User: An arginine on a strand of the target lies between two aspartates of a 79-residue minibinder. The target is a YlxR domain-containing protein from Halodesulfovibrio.

Target sequence: MHKAIRKNHTPVRRCVICRTNLPKSELNRYVCIKTESGEIKPVLDEEQVMPGRGYYICNSPECEKRFAKFRGWRK

Starting binder: SEEERRRERMMRYLQGKLDFYDAMLFRYRRRARRSRSPRARRMVRRYRRKIRIGDEMVYLLLRGGDWREIERLLRELMQ

This is the structural model for those sequences.
């Protein structure tokens, strides 16, 4: 720990499904893209660099399964 | 408990802000590399600062940190 107040804390984000707090690097980030038909679909942002509203999901198979039915981006 | 509800509300708020700042940081980093604009570089520094403050607030929340410090950091975040 540096004596200065500015220590680099590991970025922690939160799984949108189970609400577990995890290091950002341990989460899968999805970004919703609007298709030409107007349908909104999530795509995996593997490198966590895509612009737009991100959704973080933990690696749990249960959370991945539940996310397939998640509709929180519609609001 | 009331304390847990307060922490949950703050955490939810911060996660929304951090997601926005992450997106803005990425956008301005690409602009700065592409155009080499001094304004874009200033915006990169601004959003990096906001993310550092937010990450510290999340850290304090998770450890049961002092609310006075969390509130002070919130004021800095909103600058």
């Amino acid at each position: 720990m540096h004596k200065a107040i500015r220590k680099n804390h590991t970025p922690v984000r939160r799984c949108v499904i189970c609400r577990t707090n995890l290091p950002k690097s341990e989460l899968n980030r999805y970004v919703c893209i609007k298709t030409e038909s107007g349908e909104i679909k999530p795509v995996l942002d593997e490198e966590q660099v895509m612009p737009g509203r991100g959704y973080y999901i933990c690696n749990s198979p249960e959370c991945e399964k539940r996310f397939a039915k998640f509709r929180g981006w519609r609001k | 408990s009331e304390e847990e509800r307060r922490r949950e509300r703050m955490m939810r708020y911060l996660q929304g802000k951090l997601d926005f700042y992450d997106a803005m940081l990425f956008r301005y980093r690409r602009r700065a590399r592409r155009s080499r604009s001094p304004r874009a570089r200033r915006m990169v520094r601004r959003y990096r600062r906001k993310i550092r403050i937010g990450d510290e607030m999340v850290y304090l929340l998770l450890r049961g940190g002092d609310w006075r410090e969390i509130e002070r950091l919130l004021r800095e975040l909103m600058q």

How do they meet?

Advisor: That arginine, Arg13, forms salt bridges with Asp22 on the binder's first helix and Asp55 on its second. Target Arg14, Arg19 and Lys24 add positive charge to the site, while Val12 and Val49 offer nonpolar surface. All structures and binding effects here are computed predictions, with no experimental measurements behind them. Each candidate is compared with the template, the best design so far.

User: Binder Gln15, in the first helix, hydrogen-bonds to the backbone of target Val12 and Arg14 and lies against Arg13 and Arg14. What does Q15L do?

Advisor: Predicted binding is stronger, and this becomes the template. Leucine gives up the hydrogen bonds but still rests against both arginines, probably suiting the hydrocarbon stretches of their side chains. Elsewhere, binder Asp22 gains a hydrogen bond to target Tyr56 and binder Phe26 reaches Arg29 and Gln48, while binder Met11, Asp19 and Leu62 lose contacts.

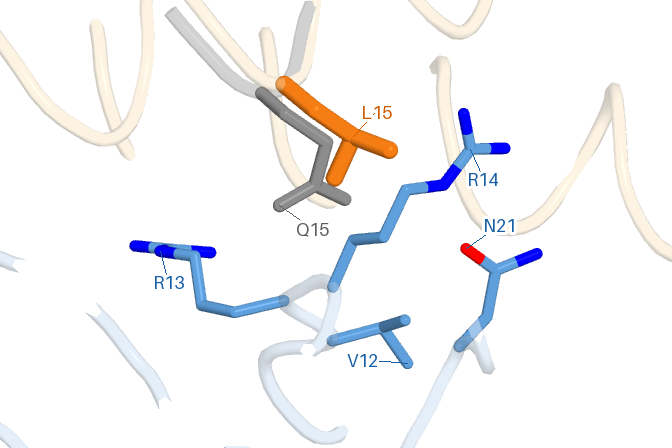
Q15L is shown with the old side chain gray, the new one orange, and target Val12, Arg13, Arg14 and Asn21 blue. The close-ups each come from a single predicted structure, whose polar contacts are dashed; the text counts only contacts that most of the models share.

User: In the binder's second helix, Val58 sits against target Val12. What about V58L?

Advisor: It weakens predicted binding. Leucine only grazes Val12, so the shorter valine may simply fit this spot better.

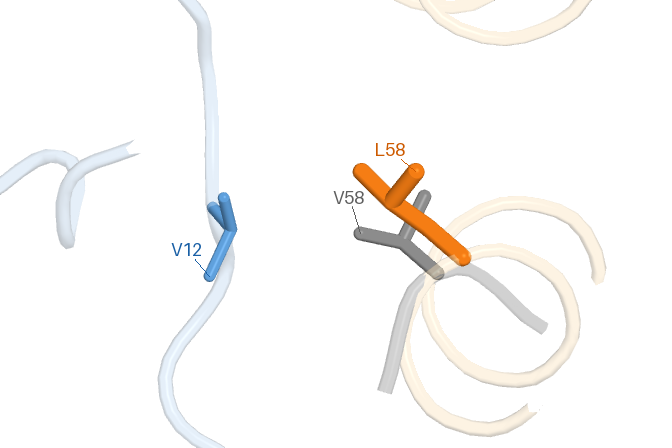
V58L is shown beside target Val12.

User: On the first helix, Arg12 skims target Arg14 and Arg19, while Phe26 contacts target Arg29 and the loop from Gln48 to Pro51. How does R12S with F26N fare?

Advisor: The pair gives stronger predicted binding, so both join Q15L in the template. Ser12 hydrogen-bonds to target Arg19. Asn26 nestles against target Val49 and Met50 and hydrogen-bonds to the Met50 backbone. Removing a positive charge near arginines could help, as could the bond to the loop, but this candidate cannot separate the two.

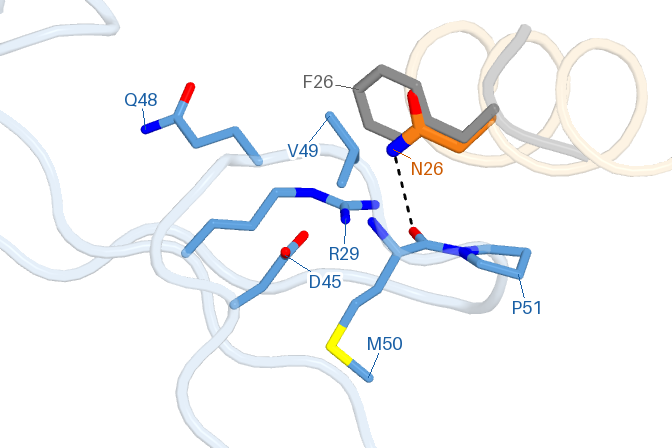
F26N is shown with target Arg29, Asp45 and Gln48 through Pro51.

User: Binder Glu8, early in the first helix, forms salt bridges with target Arg14 and Arg19. Binder Asp22 pairs with Arg13 and Lys24 and bonds to Tyr56. What follows from E8L with D22E?

Advisor: Predicted binding is far weaker. Leu8 finds no lasting partner, although Glu22 keeps the aspartate's contacts. Binder Ser12, Asp19 and Glu56 also lose touch with target Arg19, Tyr56 and His9, respectively. Losing the acid beside the arginines is a plausible cost, but either substitution could contribute.

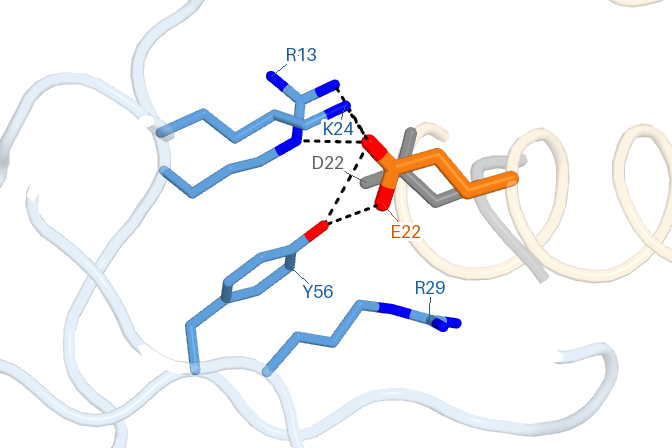
D22E is shown with target Arg13, Lys24, Arg29 and Tyr56.

User: And D22K, reversing the charge that faces target Arg13 and Lys24?

Advisor: This candidate has much weaker predicted binding, and no reliable bound arrangement emerges. Lysine is presumably repelled by the basic residues that attract aspartate.

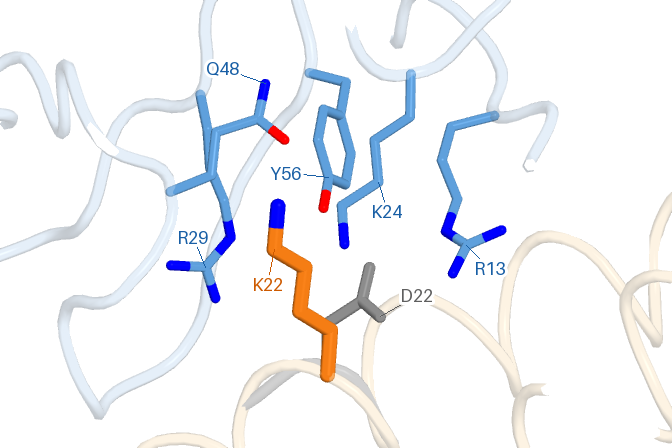
D22K is laid onto the template's pose, near target Arg13, Lys24, Arg29 and Tyr56.

User: What does D22E alone do among those same partners?

Advisor: Predicted binding is weaker. The salt bridges and the bond to target Tyr56 survive, but binder Ser12, Asp19 and Glu56 again lose contacts, while binder Asp19 and Ala23 newly reach Gly54 and Gly52. The longer side chain may nudge the helix out of place. The loss is larger when E8L is included, which suggests that Glu8 matters too.

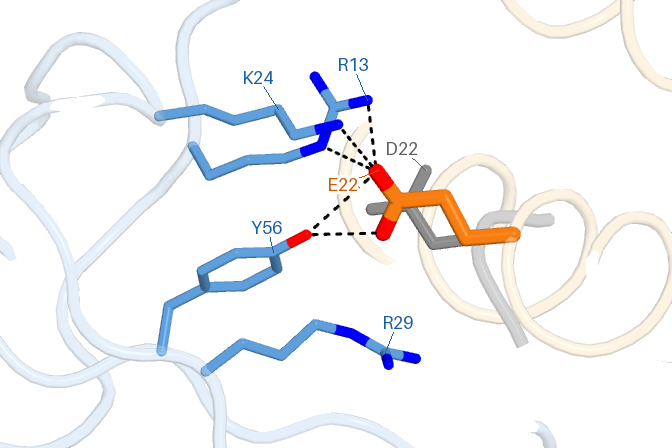
D22E appears among target Arg13, Lys24, Arg29 and Tyr56.

User: Glu56, on the binder's second helix, leans on target Lys7 and His9. How about E56Y?

Advisor: Predicted binding is about the same, so the template stays. Tyrosine lies against target Ile5 and His9, and binder Ser12 loses its bond to Arg19. The ring seems to trade one contact for another without net benefit.

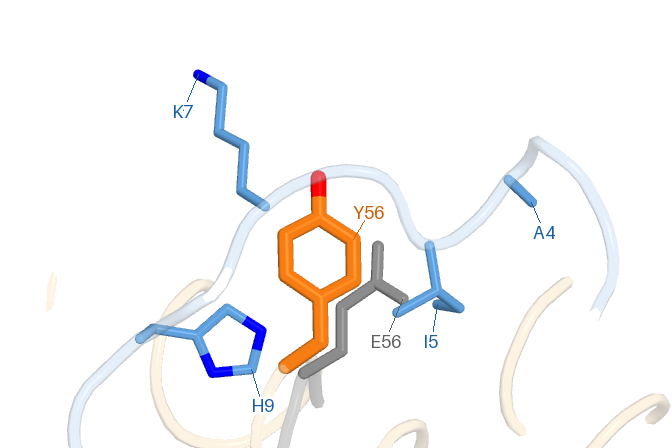
E56Y is shown with target Ala4, Ile5, Lys7 and His9.

User: Its neighbour Asp55 touches target Pro11 and forms a salt bridge with Arg13. What happens with D55M?

Advisor: Predicted binding becomes far weaker. The binder adopts a different pose, with Met55 against target Tyr55. Methionine cannot replace the salt bridge, which likely helps set the binder's orientation.

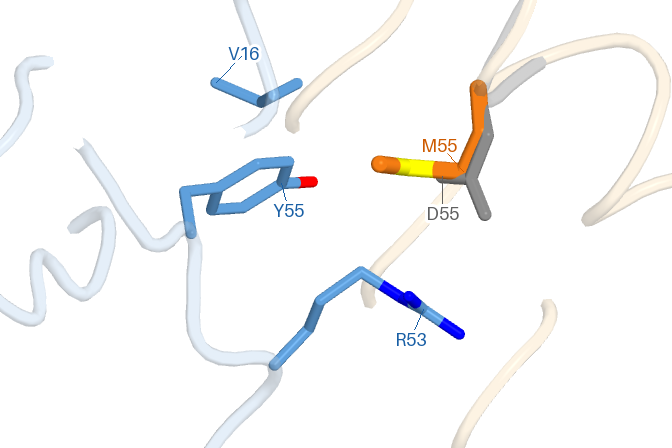
D55M is shown near target Val16, Arg53 and Tyr55, with the old binder laid onto the new pose.

User: Binder Asp19, in the first helix, rests on target Tyr56, and binder Glu56 on Lys7 and His9. What of D19E with E56Q?

Advisor: There is little change in predicted binding, and neither is kept. Glu19 still meets target Tyr56, and Gln56 still meets His9. Neither original acid forms a salt bridge in the template, which may explain the tolerance.

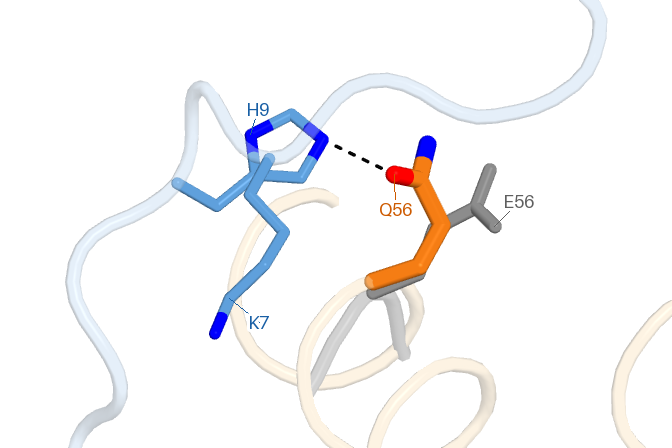
E56Q is shown beside target Lys7 and His9.

User: First-helix Arg27 only brushes target Pro51. What if R27F comes with E56K, at the position facing target Lys7 and His9?

Advisor: Predicted binding is essentially unchanged, as is the template. Phe27 settles against Pro51, and Lys56 keeps contact with His9. Binder position 56 appears indifferent even to charge reversal, though the two substitutions could offset each other.

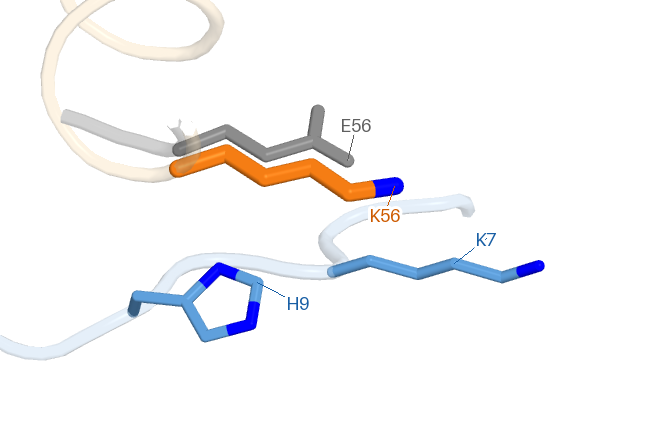
E56K is shown beside target Lys7 and His9.

User: First-helix Ala23 lies just within reach of target Arg29 and Pro51 through Arg53. How does A23L do with D55M, which replaces the acid contacting target Pro11 and Arg13?

Advisor: The result is far weaker predicted binding. Leu23 has no stable contact, and Met55 again meets target Tyr55 in a different pose. D55M alone behaves similarly, so leucine offers no evident rescue and its own effect is unclear.

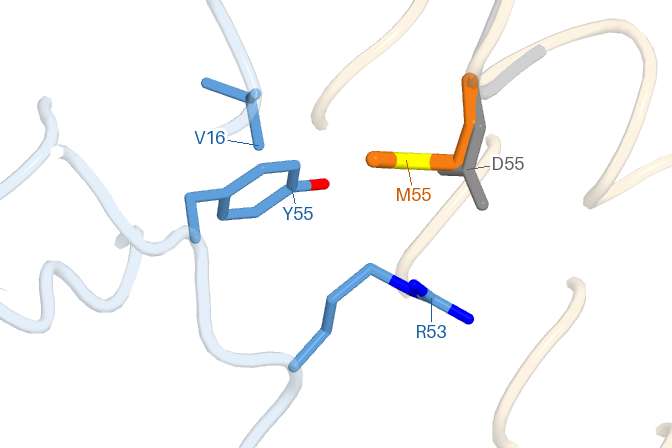
D55M appears with target Val16, Arg53 and Tyr55, the old binder overlaid on the new pose.

User: Binder Glu8 bridges target Arg14 and Arg19, and binder Ser12 bonds to Arg19. What about E8D with S12Y?

Advisor: Together they weaken predicted binding. Asp8 holds no lasting contact, and Tyr12 merely grazes Arg19. Aspartate keeps the charge but is probably too short to reach the arginines, though the bulky tyrosine may share the blame.

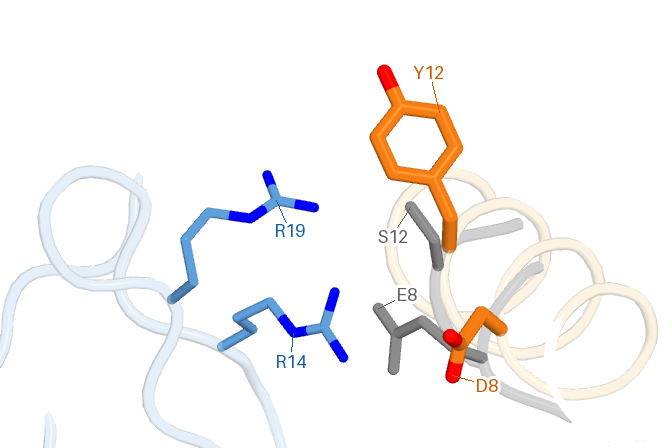
S12Y and E8D are shown with target Arg14 and Arg19.

User: Binder Asn26 holds target Val49 and Met50, and Arg30, a helical turn later, rests on target Pro51. What do N26G and R30A do?

Advisor: Predicted binding comes out weaker. Gly26 only skims the loop, without the backbone hydrogen bond, and Ala30 loses hold of Pro51. Binder Ser12 and Asp19 lose contacts too. Both smaller residues cover less of the loop, and glycine may also loosen the helix.

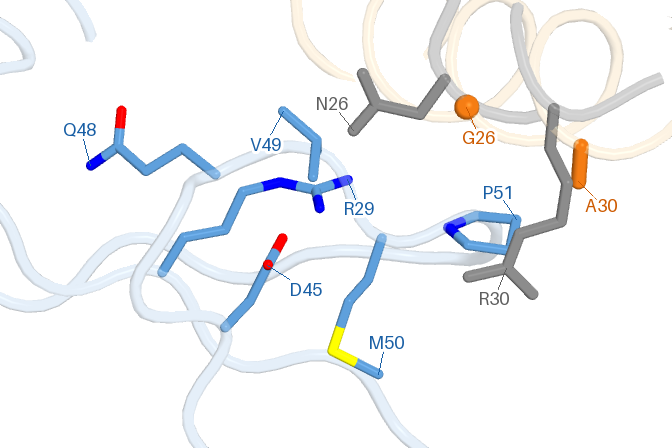
N26G and R30A are shown with target Arg29, Asp45 and Gln48 through Pro51.

User: Binder Leu15 lies against target Arg13 and Arg14. How does L15P turn out?

Advisor: It makes predicted binding far weaker. Pro15 has no steady partner, and binder Glu8, Ser12 and Leu62 lose contacts with Arg14, Arg19 and Val12, respectively. Proline lacks the backbone hydrogen needed for helical bonding, so it probably distorts this stretch.

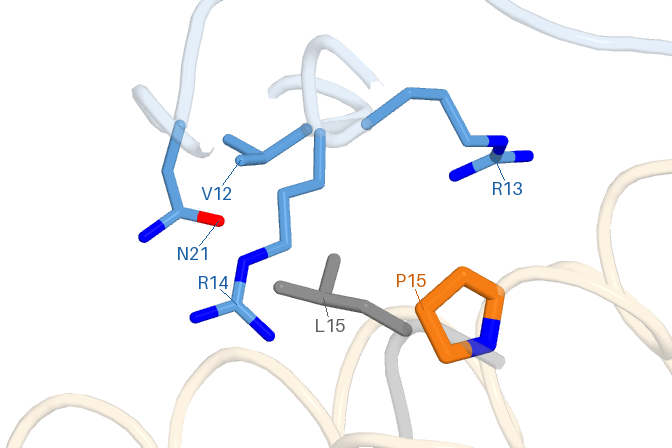
L15P is shown with target Val12, Arg13, Arg14 and Asn21.

User: Suppose L15E replaces that leucine, while D22E lengthens the acid contacting target Arg13, Lys24 and Tyr56?

Advisor: Predicted binding is much weaker. Glu15 forms a salt bridge with target Arg14 and Glu22 keeps its partners, but the pose shifts and position 15 no longer covers Arg13. The loss exceeds that of D22E alone, suggesting that a new charge pair cannot make up for leucine's nonpolar fit.

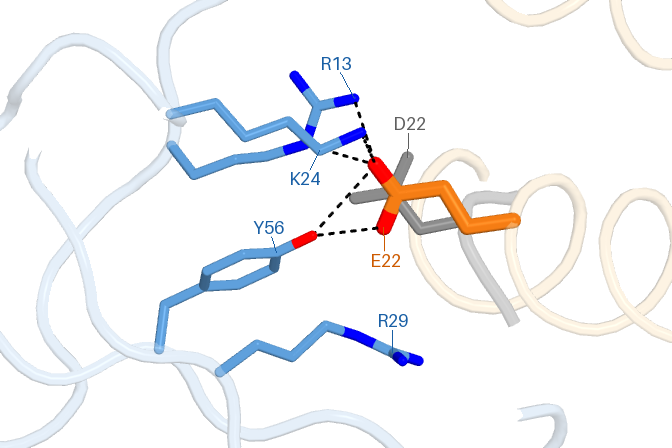
D22E is drawn beside target Arg13, Lys24, Arg29 and Tyr56.

User: Binder Asn26 bonds to the target's Met50 backbone, and second-helix Tyr59 lies against target His9. What comes of N26M with Y59A?

Advisor: This pair has weaker predicted binding. Met26 spreads over target Arg29 and Gln48 through Met50 without the hydrogen bond, Ala59 loses His9, and binder Asp22 loses its salt bridge to Lys24. Any of these losses could be responsible.

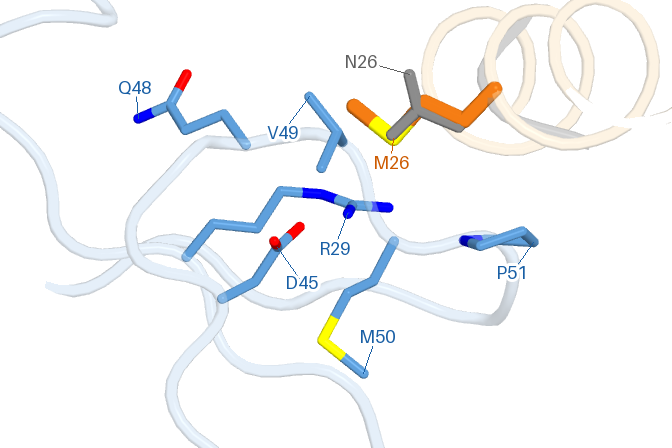
N26M is shown with target Arg29, Asp45 and Gln48 through Pro51.

User: With binder Glu8 pairing with target Arg14 and Arg19, and binder Leu15 covering Arg13 and Arg14, what do E8D and L15K do?

Advisor: They leave predicted binding far weaker. Asp8 again lacks a stable contact, Lys15 touches only Arg14, and binder Ser12, Asp19 and Glu56 lose contacts. A positive charge beside arginines likely compounds the missing salt bridges, although neither substitution is tested alone.

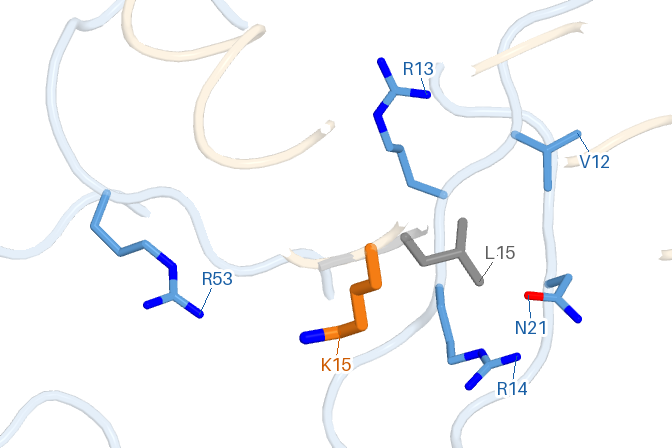
L15K is shown with target Val12, Arg13, Arg14, Asn21 and Arg53.

User: Binder Ser12 hydrogen-bonds to target Arg19. What does S12Q change?

Advisor: Predicted binding stays about level, and serine remains. Gln12 just brushes target Arg14 and makes no bond to Arg19, so that bond appears dispensable.

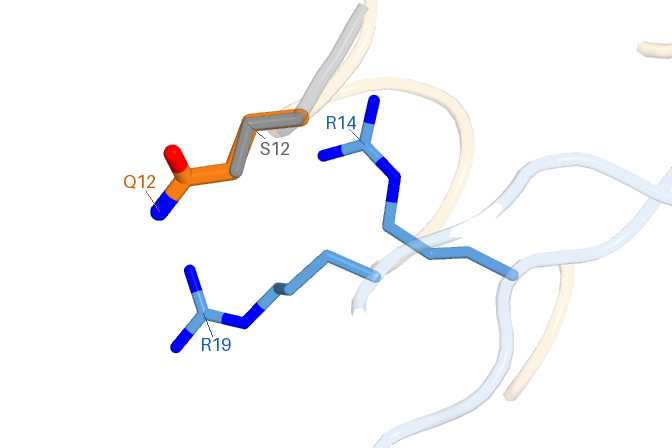
S12Q is shown with target Arg14 and Arg19.

User: Which design is best overall?

Advisor: It is the template carrying R12S, Q15L and F26N. Its predicted binding is far stronger than the starting binder's, and its interface is modelled with confidence.

Final binder: SEEERRRERMMSYLLGKLDFYDAMLNRYRRRARRSRSPRARRMVRRYRRKIRIGDEMVYLLLRGGDWREIERLLRELMQ

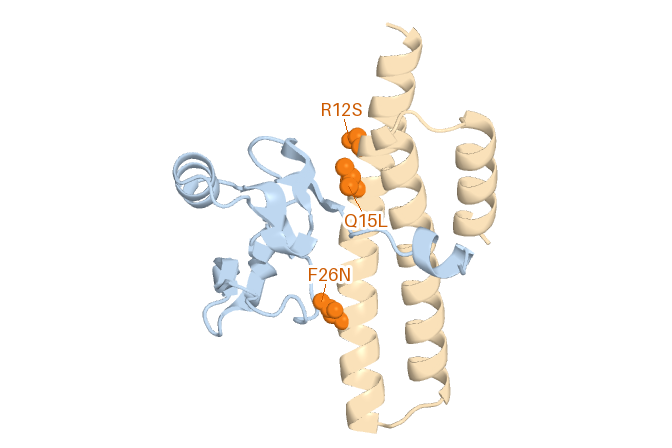
The final complex has the target pale blue and the binder pale orange, with the side chains from R12S, Q15L and F26N as orange spheres.

User: What does this target want from a binder?

Advisor: The predictions favor well-placed acids facing its basic residues: binder Asp22 at target Arg13 and Lys24, Asp55 at Arg13, and probably Glu8 at Arg14 and Arg19. Length matters along with charge, since aspartate does better than glutamate at 22, while position 8 seems to need glutamate's reach. Among these charges, position 15 favors a nonpolar leucine against the arginines.

The favored design also sets binder Val58 against target Val12, Tyr59 against His9, and Asn26 and Arg30 along the loop from Val49 to Pro51, although of these only position 58 is tested alone. Binder position 12 accepts neutral serine or glutamine, and 56 tolerates varied side chains. The predictions argue against lysine at 22, methionine at 55, leucine at 58, and proline or, probably, a charged residue at 15.